Biochemist: The target surface this binder covers is helical, with a greasy patch, including L10, L11 and F53, ringed by acids such as E13, E14, E50, E57 and D61. The target is a colicin D immunity protein domain-containing protein from Actinomycetes, and the binder is a nanobody, numbered sequentially along its chain.
Target: MSVLERYRSLLCEEYGEELTTRIFDDPAFLNFVAEMHELEGGELDGVACEVAFHLVEHLDDNPGDSANDAYAELRRRLHPRGSA
Starting nanobody: QVQLAETGGGLVQPGGARTLSCAASESVSSFRLMGWYRQAPGKPRELVAEIFRRGSTFYGDSLKGRFTISRDNAANTVNLQMNNLAPEDTALYYCNAYLKTSSGLTRYWGQGTQVTVSS

This is the structural model for those sequences.
């Protein structure tokens, strides 16, 4: 079982299957992980787990949001607008 | 301002054991996720262990079941028990934690504590 598959199981345990599945089964998820990995560097499986945690946490705190809303929020936090 | 402070590093013989502790300036029960990473010279930083707010734990693949993460609410620490240490466990060990703030989920890092396993 891959690291990310084991992490998915843990997130199901911690946050429930519905929220976790909404992220992991979204077709854009792996592309988003690749985007974040390009920005952060480091080991790919570690970035994937970290990104998955952020996205599932977002849905837990914002029950009406979609996976796309979670992606947008994480992008915003990594690329904050400049301050005047 | 959240502060994390690691203790428990040092020199250890192969096969030995050591417990790392991460003290936090906020209650350890209020963090969404706390954990340990390590970095050996010339290698990328790797995940060692994490403990979620509700108590679920995750371990990196390289540990082979030798490490245990736990949260001690009374001492206000997150601890990493390391057993059967080997030279490949030599690294700088970092505590990290995620707290939900008004600006969202914010990540904090400790300064790190060195563990050196001599052959």
């Amino acid at each position: 079982m891959s690291v990310l598959e084991r992490y998915r199981s843990l997130l199901c345990e911690e946050y429930g299957e519905e929220l976790t599945t909404r992220i992991f089964d979204d077709p854009a998820f792996l592309n988003f992980v690749a985007e974040m990995h390009e920005l952060e560097g480091g080991e790919l499986d570690g970035v994937a787990c970290e990104v998955a945690f952020h996205l599932v946490e977002h849905l837990d705190d914002n029950p009406g949001d979609s996976a796309n809303d979670a992606y947008a929020e994480l992008r915003r936090r990594l690329h904050p607008r400049g301050s005047a | 301002q959240v502060q994390l402070a690691e203790t428990g590093g040092g020199l250890v013989q192969p096969g030995g054991a050591r417990t790392l502790s991460c003290a936090a300036s906020e209650s350890v029960s209020s963090f969404r996720l706390m954990g340990w990473y390590r970095q050996a010279p010339g290698k990328p930083r790797e995940l060692v262990a994490e403990i979620f707010r509700r108590g679920s734990t995750f371990y990196g693949d390289s540990l082979k079941g030798r490490f245990t993460i736990s949260r001690d609410n009374a001492a206000n620490t997150v601890n990493l028990q390391m057993n059967n240490l080997a030279p490949e466990d030599t690294a700088l060990y970092y505590c990290n934690a995620y707290l939900k703030t008004s600006s969202g989920l914010t990540r904090y890092w400790g300064q790190g504590t060195q563990v050196t396993v001599s052959s």
How far can we trust what follows?

Structural biologist: Every structure and every binding outcome here is computed, none measured, so treat them as predictions rather than experimental findings.

Biochemist: The first mutant is L33Y+T57A. In CDR1, binder L33 packs on target F53; in CDR2, T57 only grazes L10. What happens?

Structural biologist: It is predicted to weaken binding, so the starting design stays the best so far. Y33 still packs on F53 and A57 still grazes L10, while binder F52 loses its contact with Y15. These contacts hardly explain the drop.

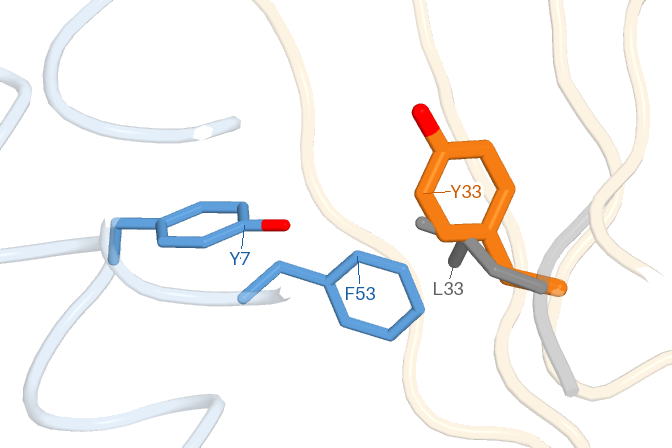
Close-up of L33Y near target Y7 and F53, with the old side chain in gray, the new one in orange and the target's residues in blue. Dashes in these pictures mark polar contacts in a single prediction; the text follows the consensus of the predictions, so the two can differ.

Biochemist: Next is R32T+S56P. R32, in CDR1, packs on E57 and forms salt bridges with E57 and D61. S56, in CDR2, packs on L10 and E14 and hydrogen-bonds to E14.

Structural biologist: This pair is predicted to strengthen binding, and both mutations are carried forward. T32 now packs on F53, and P56 packs on E13. Polar contacts were given up, so the gain isn't obvious from the contact list, and the two mutations can't be separated.

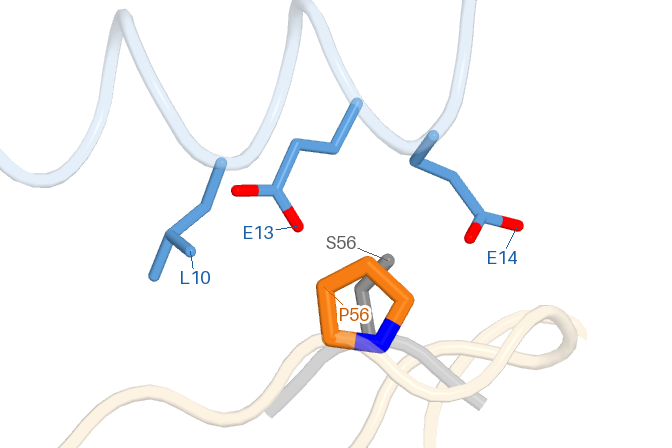
Close-up of S56P beside target L10, E13 and E14.

Biochemist: Now two CDR2 phenylalanines change, in F52M+F58S. F52 packs on Y7, L11, E14 and F53; F58 packs on V3, R6, Y7 and L10.

Structural biologist: Binding is predicted to weaken, and the best design so far is unchanged. M52 keeps most of its neighbors but loses F53, while S58 merely brushes Y7 and L10. Serine is probably too small and polar to fill the space at 58, though M52 may share the blame.

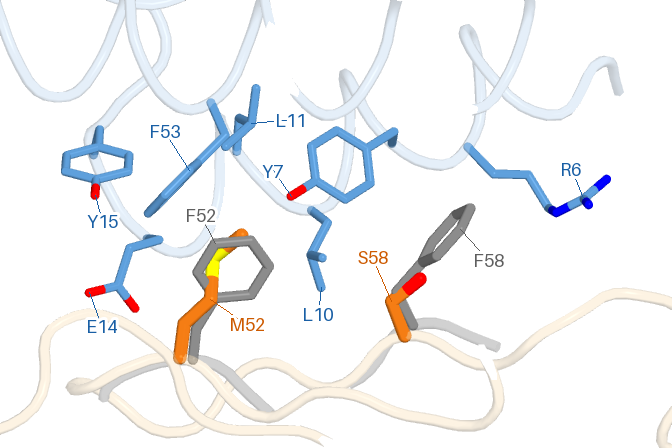
Close-up of F52M and F58S among target R6, Y7, L10, L11, E14, Y15 and F53.

Biochemist: F58H+L105F keeps a ring at both positions. F58 has the contacts just described, and L105, in CDR3, packs on F53 and E57.

Structural biologist: This mutant, too, is predicted to weaken binding, and neither mutation is kept. H58 retains Y7 and L10 but loses V3 and R6. F105 still packs on F53 and E57, and binder R53 gains a salt bridge with E14. Histidine is more polar than phenylalanine, which may suit this greasy spot less, but L105F could also contribute.

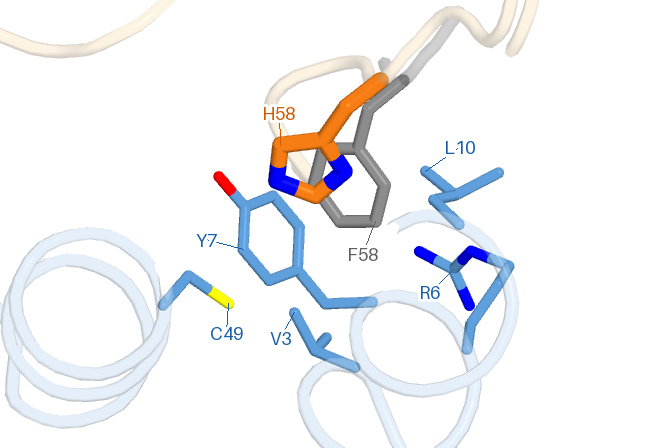
Close-up of F58H with target V3, R6, Y7, L10 and C49.

Biochemist: R54Y comes alone. R54, in CDR2, is busy at E14: it packs there, forms a salt bridge, and hydrogen-bonds through both its backbone and its side chain.

Structural biologist: The prediction is weaker binding, so R54 stays. Y54 still packs on E14, but the salt bridge and both hydrogen bonds are gone. Losing a positive charge beside an acid is the likely reason.

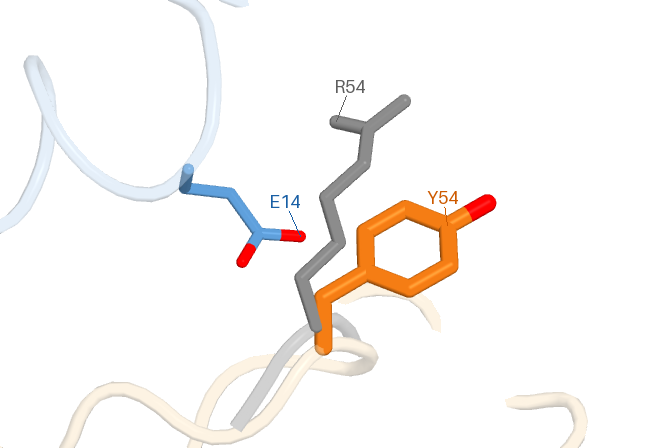
Close-up of R54Y at target E14.

Biochemist: Back to CDR1 with T32K, also alone. T32 packs on F53.

Structural biologist: T32K is predicted to strengthen binding and joins the best design so far. K32 packs on E57 and forms a salt bridge with it; binder K100 gives up its own salt bridge with E57, and L105 now reaches H54. A positive charge probably suits this acidic edge.

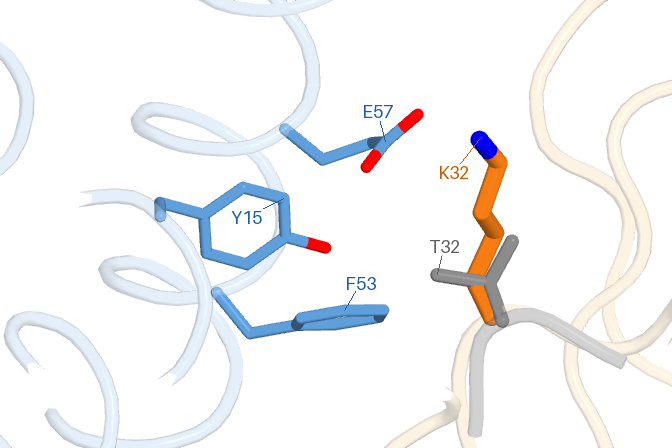
Close-up of T32K near target Y15, F53 and E57.

Biochemist: In CDR3, G104N+R107Q. G104 lies near R77 with little contact, and R107 forms a salt bridge with E50.

Structural biologist: Binding is predicted to weaken, and both mutations are dropped. N104 makes no more of R77 than glycine did, Q107 hardly meets E50, and L105 loses H54. The missing charge opposite E50 is a plausible cause, though G104N can't be excluded.

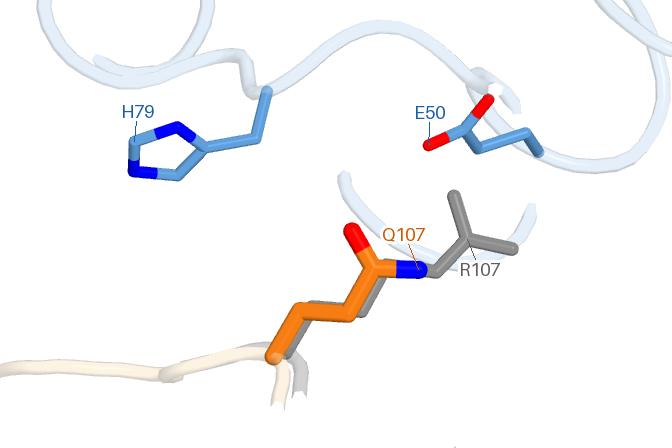
Close-up of R107Q near target E50 and H79.

Biochemist: Y59D+T106I works at the edges. Y59, in CDR2, lightly touches R6; T106, in CDR3, lightly touches R77.

Structural biologist: Predicted binding is about the same, so the pair isn't adopted. D59 gains a salt bridge with R6 and a backbone hydrogen bond to it, while I106 changes little at R77. L105 loses its packing on H54, which may offset the new charge pairing.

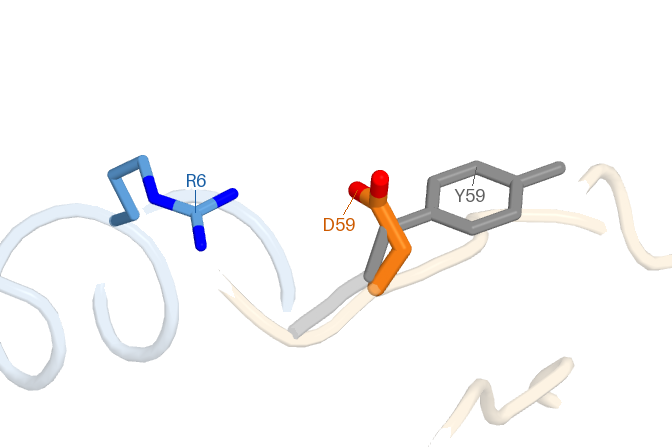
Close-up of Y59D at target R6.

Biochemist: L33K+P56S puts a charge in CDR1 and restores the original serine in CDR2. L33 packs on F53; P56 packs on L10 and E13.

Structural biologist: Again, little predicted change, and the best design so far stands. K33 still packs on F53, hydrogen-bonds to Y7 and forms a salt bridge with E50, but R107 loses its salt bridge with that same acid. S56 packs on L10 and E14 and hydrogen-bonds to E14. Perhaps one charge pair simply replaces another.

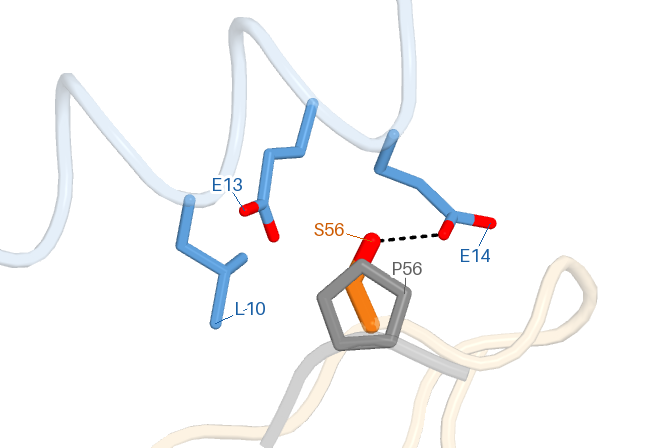
Close-up of P56S beside target L10, E13 and E14.

Biochemist: L33Y returns, now as L33Y+R53K. L33 packs on F53, and R53, in CDR2, comes close to E14 without a firm contact.

Structural biologist: It is predicted to weaken binding, so L33 and R53 remain. Y33 again packs on F53, and K53 gains a backbone hydrogen bond to E14. Binder E50, however, loses its hydrogen bond to target Y7. That loss may matter, but the contacts don't settle which mutation is responsible.

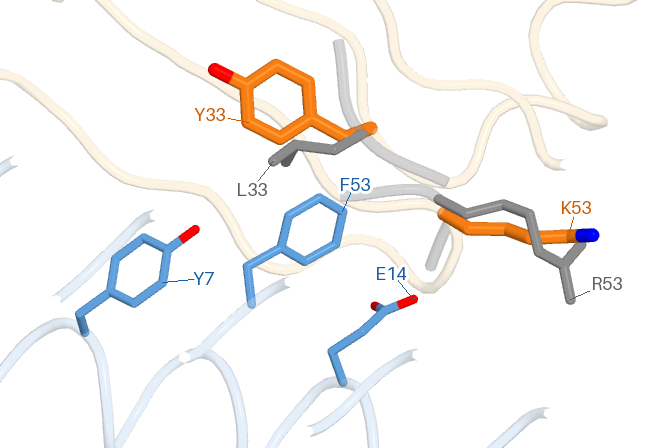
Close-up of L33Y and R53K with target Y7, E14 and F53.

Biochemist: Y98F+L105T changes two CDR3 residues. Y98 hydrogen-bonds to E50 and H54 and packs on F53 and H54. L105 packs on F53, H54 and E57, and its backbone hydrogen-bonds to R77.

Structural biologist: Here the predicted loss of binding is large, and both original residues stay. F98 keeps the packing but neither hydrogen bond. T105 keeps E57 and the backbone bond to R77 but loses F53 and H54. Less greasy contact at 105 and a missing hydroxyl at 98 could both contribute.

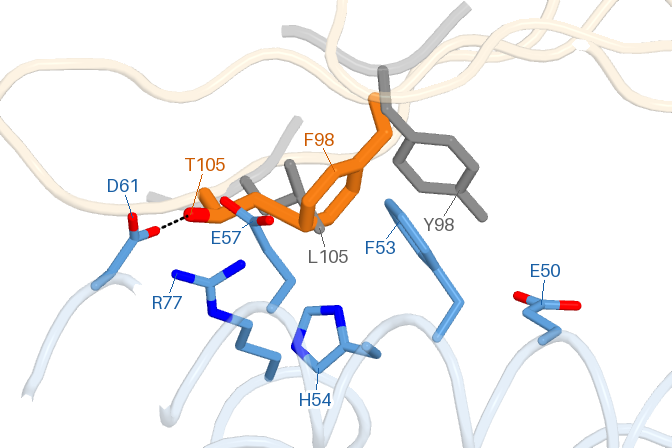
Close-up of Y98F and L105T near target E50, F53, H54, E57, D61 and R77.

Biochemist: F52L+F58W trims one CDR2 ring and enlarges the other. F52 packs on Y7, L11, E14 and F53; F58 packs on R6, Y7 and L10.

Structural biologist: Weaker binding is predicted, and neither mutation is kept. L52 is left with L10 and E14, whereas W58 keeps its neighbors and adds V3. The smaller side chain at 52 probably fills less of the patch, but tryptophan may not be harmless.

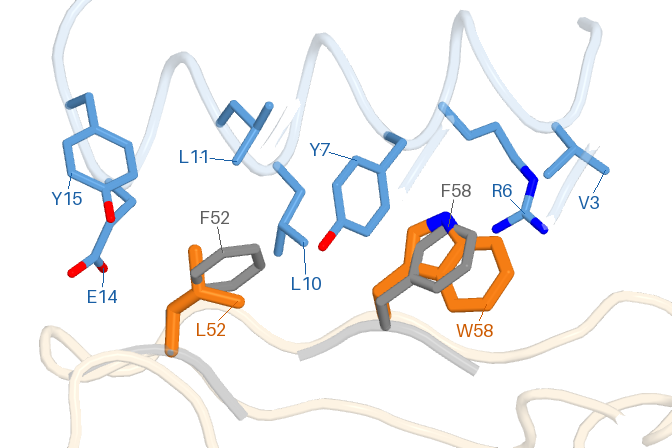
Close-up of F52L and F58W among target V3, R6, Y7, L10, L11, E14 and Y15.

Biochemist: F58M+K100R, then. F58 still packs on R6, Y7 and L10. K100, in CDR3, packs on D61 and forms a salt bridge with it.

Structural biologist: Binding is predicted to strengthen, and both mutations enter the best design so far. M58 keeps Y7 and L10 but releases R6. R100 keeps D61 and adds a salt bridge with E57, while Y98 loses its hydrogen bond to H54. The extra charge pairing may help, though the pair can't be untangled.

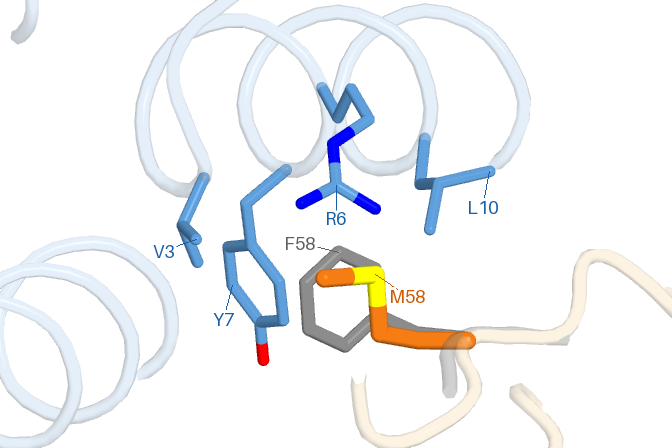
Close-up of F58M with target V3, R6, Y7 and L10.

Biochemist: K32R+R54I touches two positive positions. K32 packs on F53 and E57 and forms a salt bridge with E57; R54 packs on E14, with a backbone hydrogen bond to it.

Structural biologist: The predicted weakening is large, so both stay as they were. R32 forms salt bridges with E57, D60 and D61 but no longer packs on F53. I54 keeps both contacts with E14. Still, an uncharged side chain beside that acid may be costly, and the blame can't be divided.

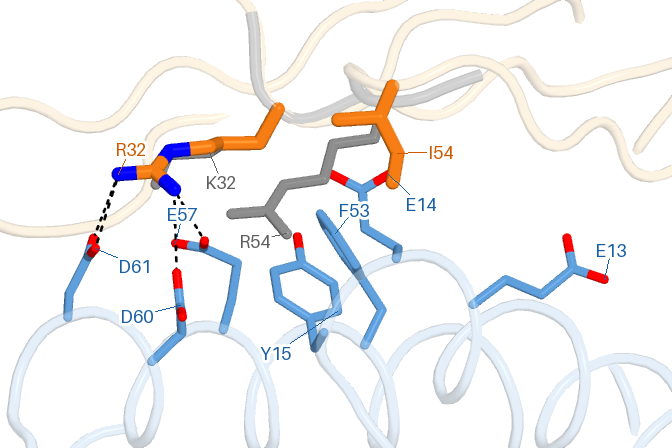
Close-up of K32R and R54I near target E13, E14, Y15, F53, E57, D60 and D61.

Biochemist: L105N stands alone. L105 packs on F53, H54 and E57, with its backbone hydrogen bond to R77.

Structural biologist: It is predicted to weaken binding greatly, and L105 is retained. N105 has no steady contact with the target. R53 loses its backbone bond to E14, P56 loses L10, and R100 ends up near the like-charged R77. A polar side chain likely fits poorly where leucine met F53.

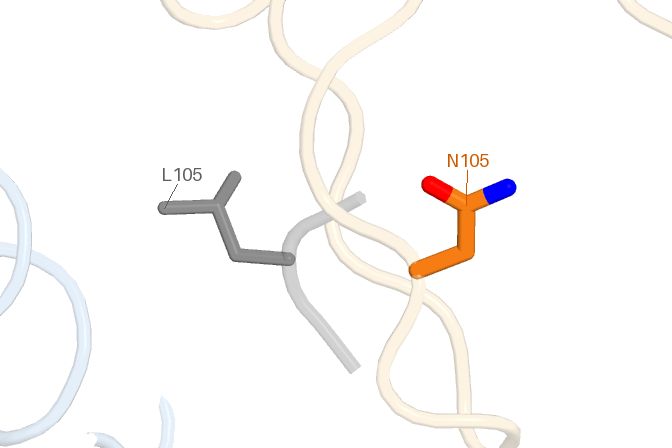
Close-up of L105N, with the old binder laid onto the new pose and no target residue close enough to be drawn.

Biochemist: R53L+R100T removes two positive charges. R53's backbone hydrogen-bonds to E14; R100 forms salt bridges with E57 and D61 and packs on D61.

Structural biologist: This is predicted to weaken binding, and both arginines stay. L53 only skims E14, and T100 keeps just a hydrogen bond to E57. R54 gains a salt bridge with E14, but K32 no longer packs on F53. Lost charge pairing at 100 is a likely contributor.

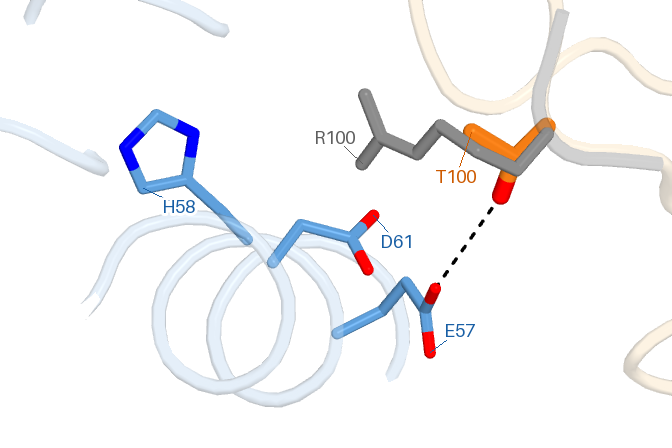
Close-up of R100T near target E57, H58 and D61.

Biochemist: F52R+R100K places a charge in the greasy patch and shortens another. F52 packs on Y7, L11, E14 and F53; R100 has the contacts just given.

Structural biologist: A large predicted loss of binding follows, and neither mutation is kept. R52 gains a salt bridge with E14 and a hydrogen bond to Y7, and packs on L10, E14 and F53. K100 keeps both salt bridges but not its packing on D61, and K32 loses its packing on F53 and E57. Charge at 52 probably suits the greasy patch badly, despite the nearby acid.

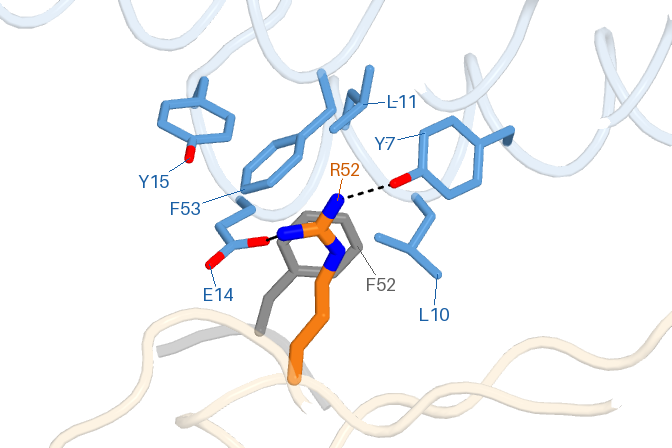
Close-up of F52R among target Y7, L10, L11, E14, Y15 and F53.

Biochemist: L105K is another single mutation, replacing the leucine that packs on F53, H54 and E57.

Structural biologist: It, too, is predicted to weaken binding greatly, so leucine remains. K105 finds no lasting partner on the target, R100 again sits near R77, and Y98 loses its hydrogen bond to E50. As with asparagine, the likely problem is putting a polar group in a greasy contact.

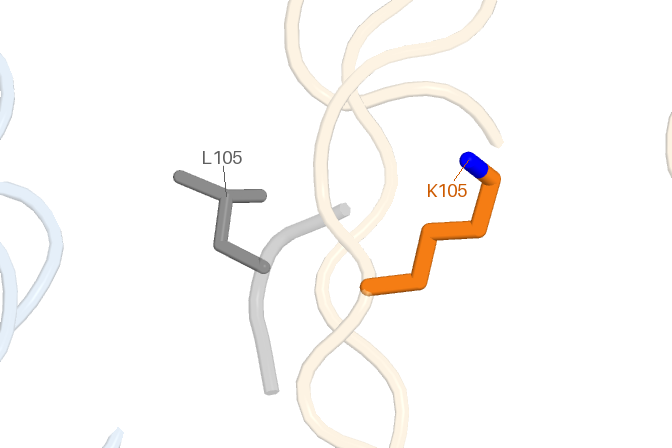
Close-up of L105K, with the old binder laid onto the new pose and no target residue close enough to be drawn.

Biochemist: And P56V+L105Y? P56 packs on L10, E13 and E14; L105 is as before.

Structural biologist: Binding is predicted to weaken greatly, and the best design so far holds. V56 keeps all its neighbors, but Y105 packs on H54, L74 and R77, without F53, and the whole binder shifts. Tyrosine may be too bulky here, although P56V isn't cleared.

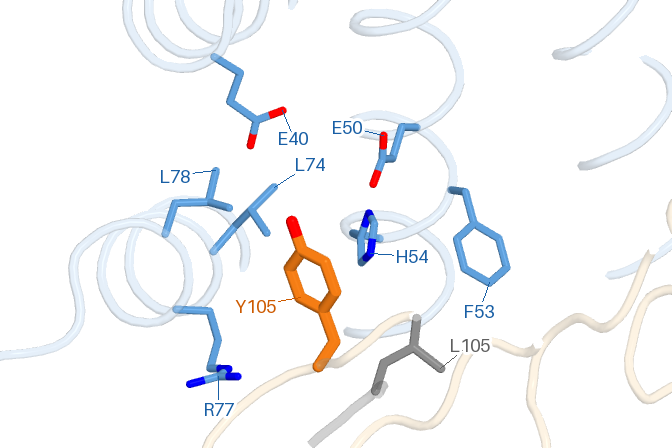
Close-up of L105Y near target E40, E50, F53, H54, L74, R77 and L78.

Biochemist: So which design comes out on top?

Structural biologist: The one carrying R32K, S56P, F58M and K100R, predicted to bind far more strongly than the start.
Final nanobody: QVQLAETGGGLVQPGGARTLSCAASESVSSFKLMGWYRQAPGKPRELVAEIFRRGPTMYGDSLKGRFTISRDNAANTVNLQMNNLAPEDTALYYCNAYLRTSSGLTRYWGQGTQVTVSS

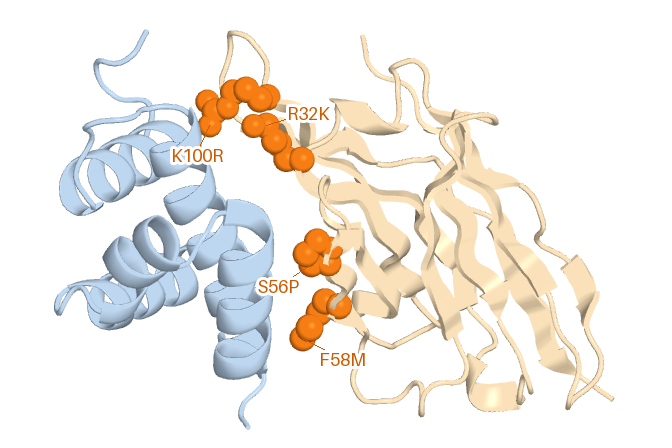
The whole final complex, with the target in pale blue, the binder in pale orange and the side chains that differ from the start as orange spheres.

Biochemist: What does this target want from a binder?

Structural biologist: The predictions favor a greasy center with positive charges around it. L105 is the clearest anchor: asparagine or lysine alone costs a great deal, and phenylalanine, threonine and tyrosine all sit in weaker mutants, though with partners. Keep phenylalanine at 52; methionine, leucine and arginine each appear in losing pairs. At 58, methionine is in the best design, while serine, histidine and tryptophan fared worse in pairs.

Around that center, lysine at 32 faces E57 and beats threonine on its own. Arginine at 100 answers E57 and D61, arginine at 54 suits E14 better than tyrosine does, and R107 probably matters opposite E50. Y98 seems worth keeping for its hydrogen bonding, and leucine at 33 is safer than tyrosine. Proline at 56 is favored only tentatively, since serine came out level when paired with L33K. Above all, avoid polar replacements at 105, and don't assume that a new salt bridge repays lost packing, as F52R suggests.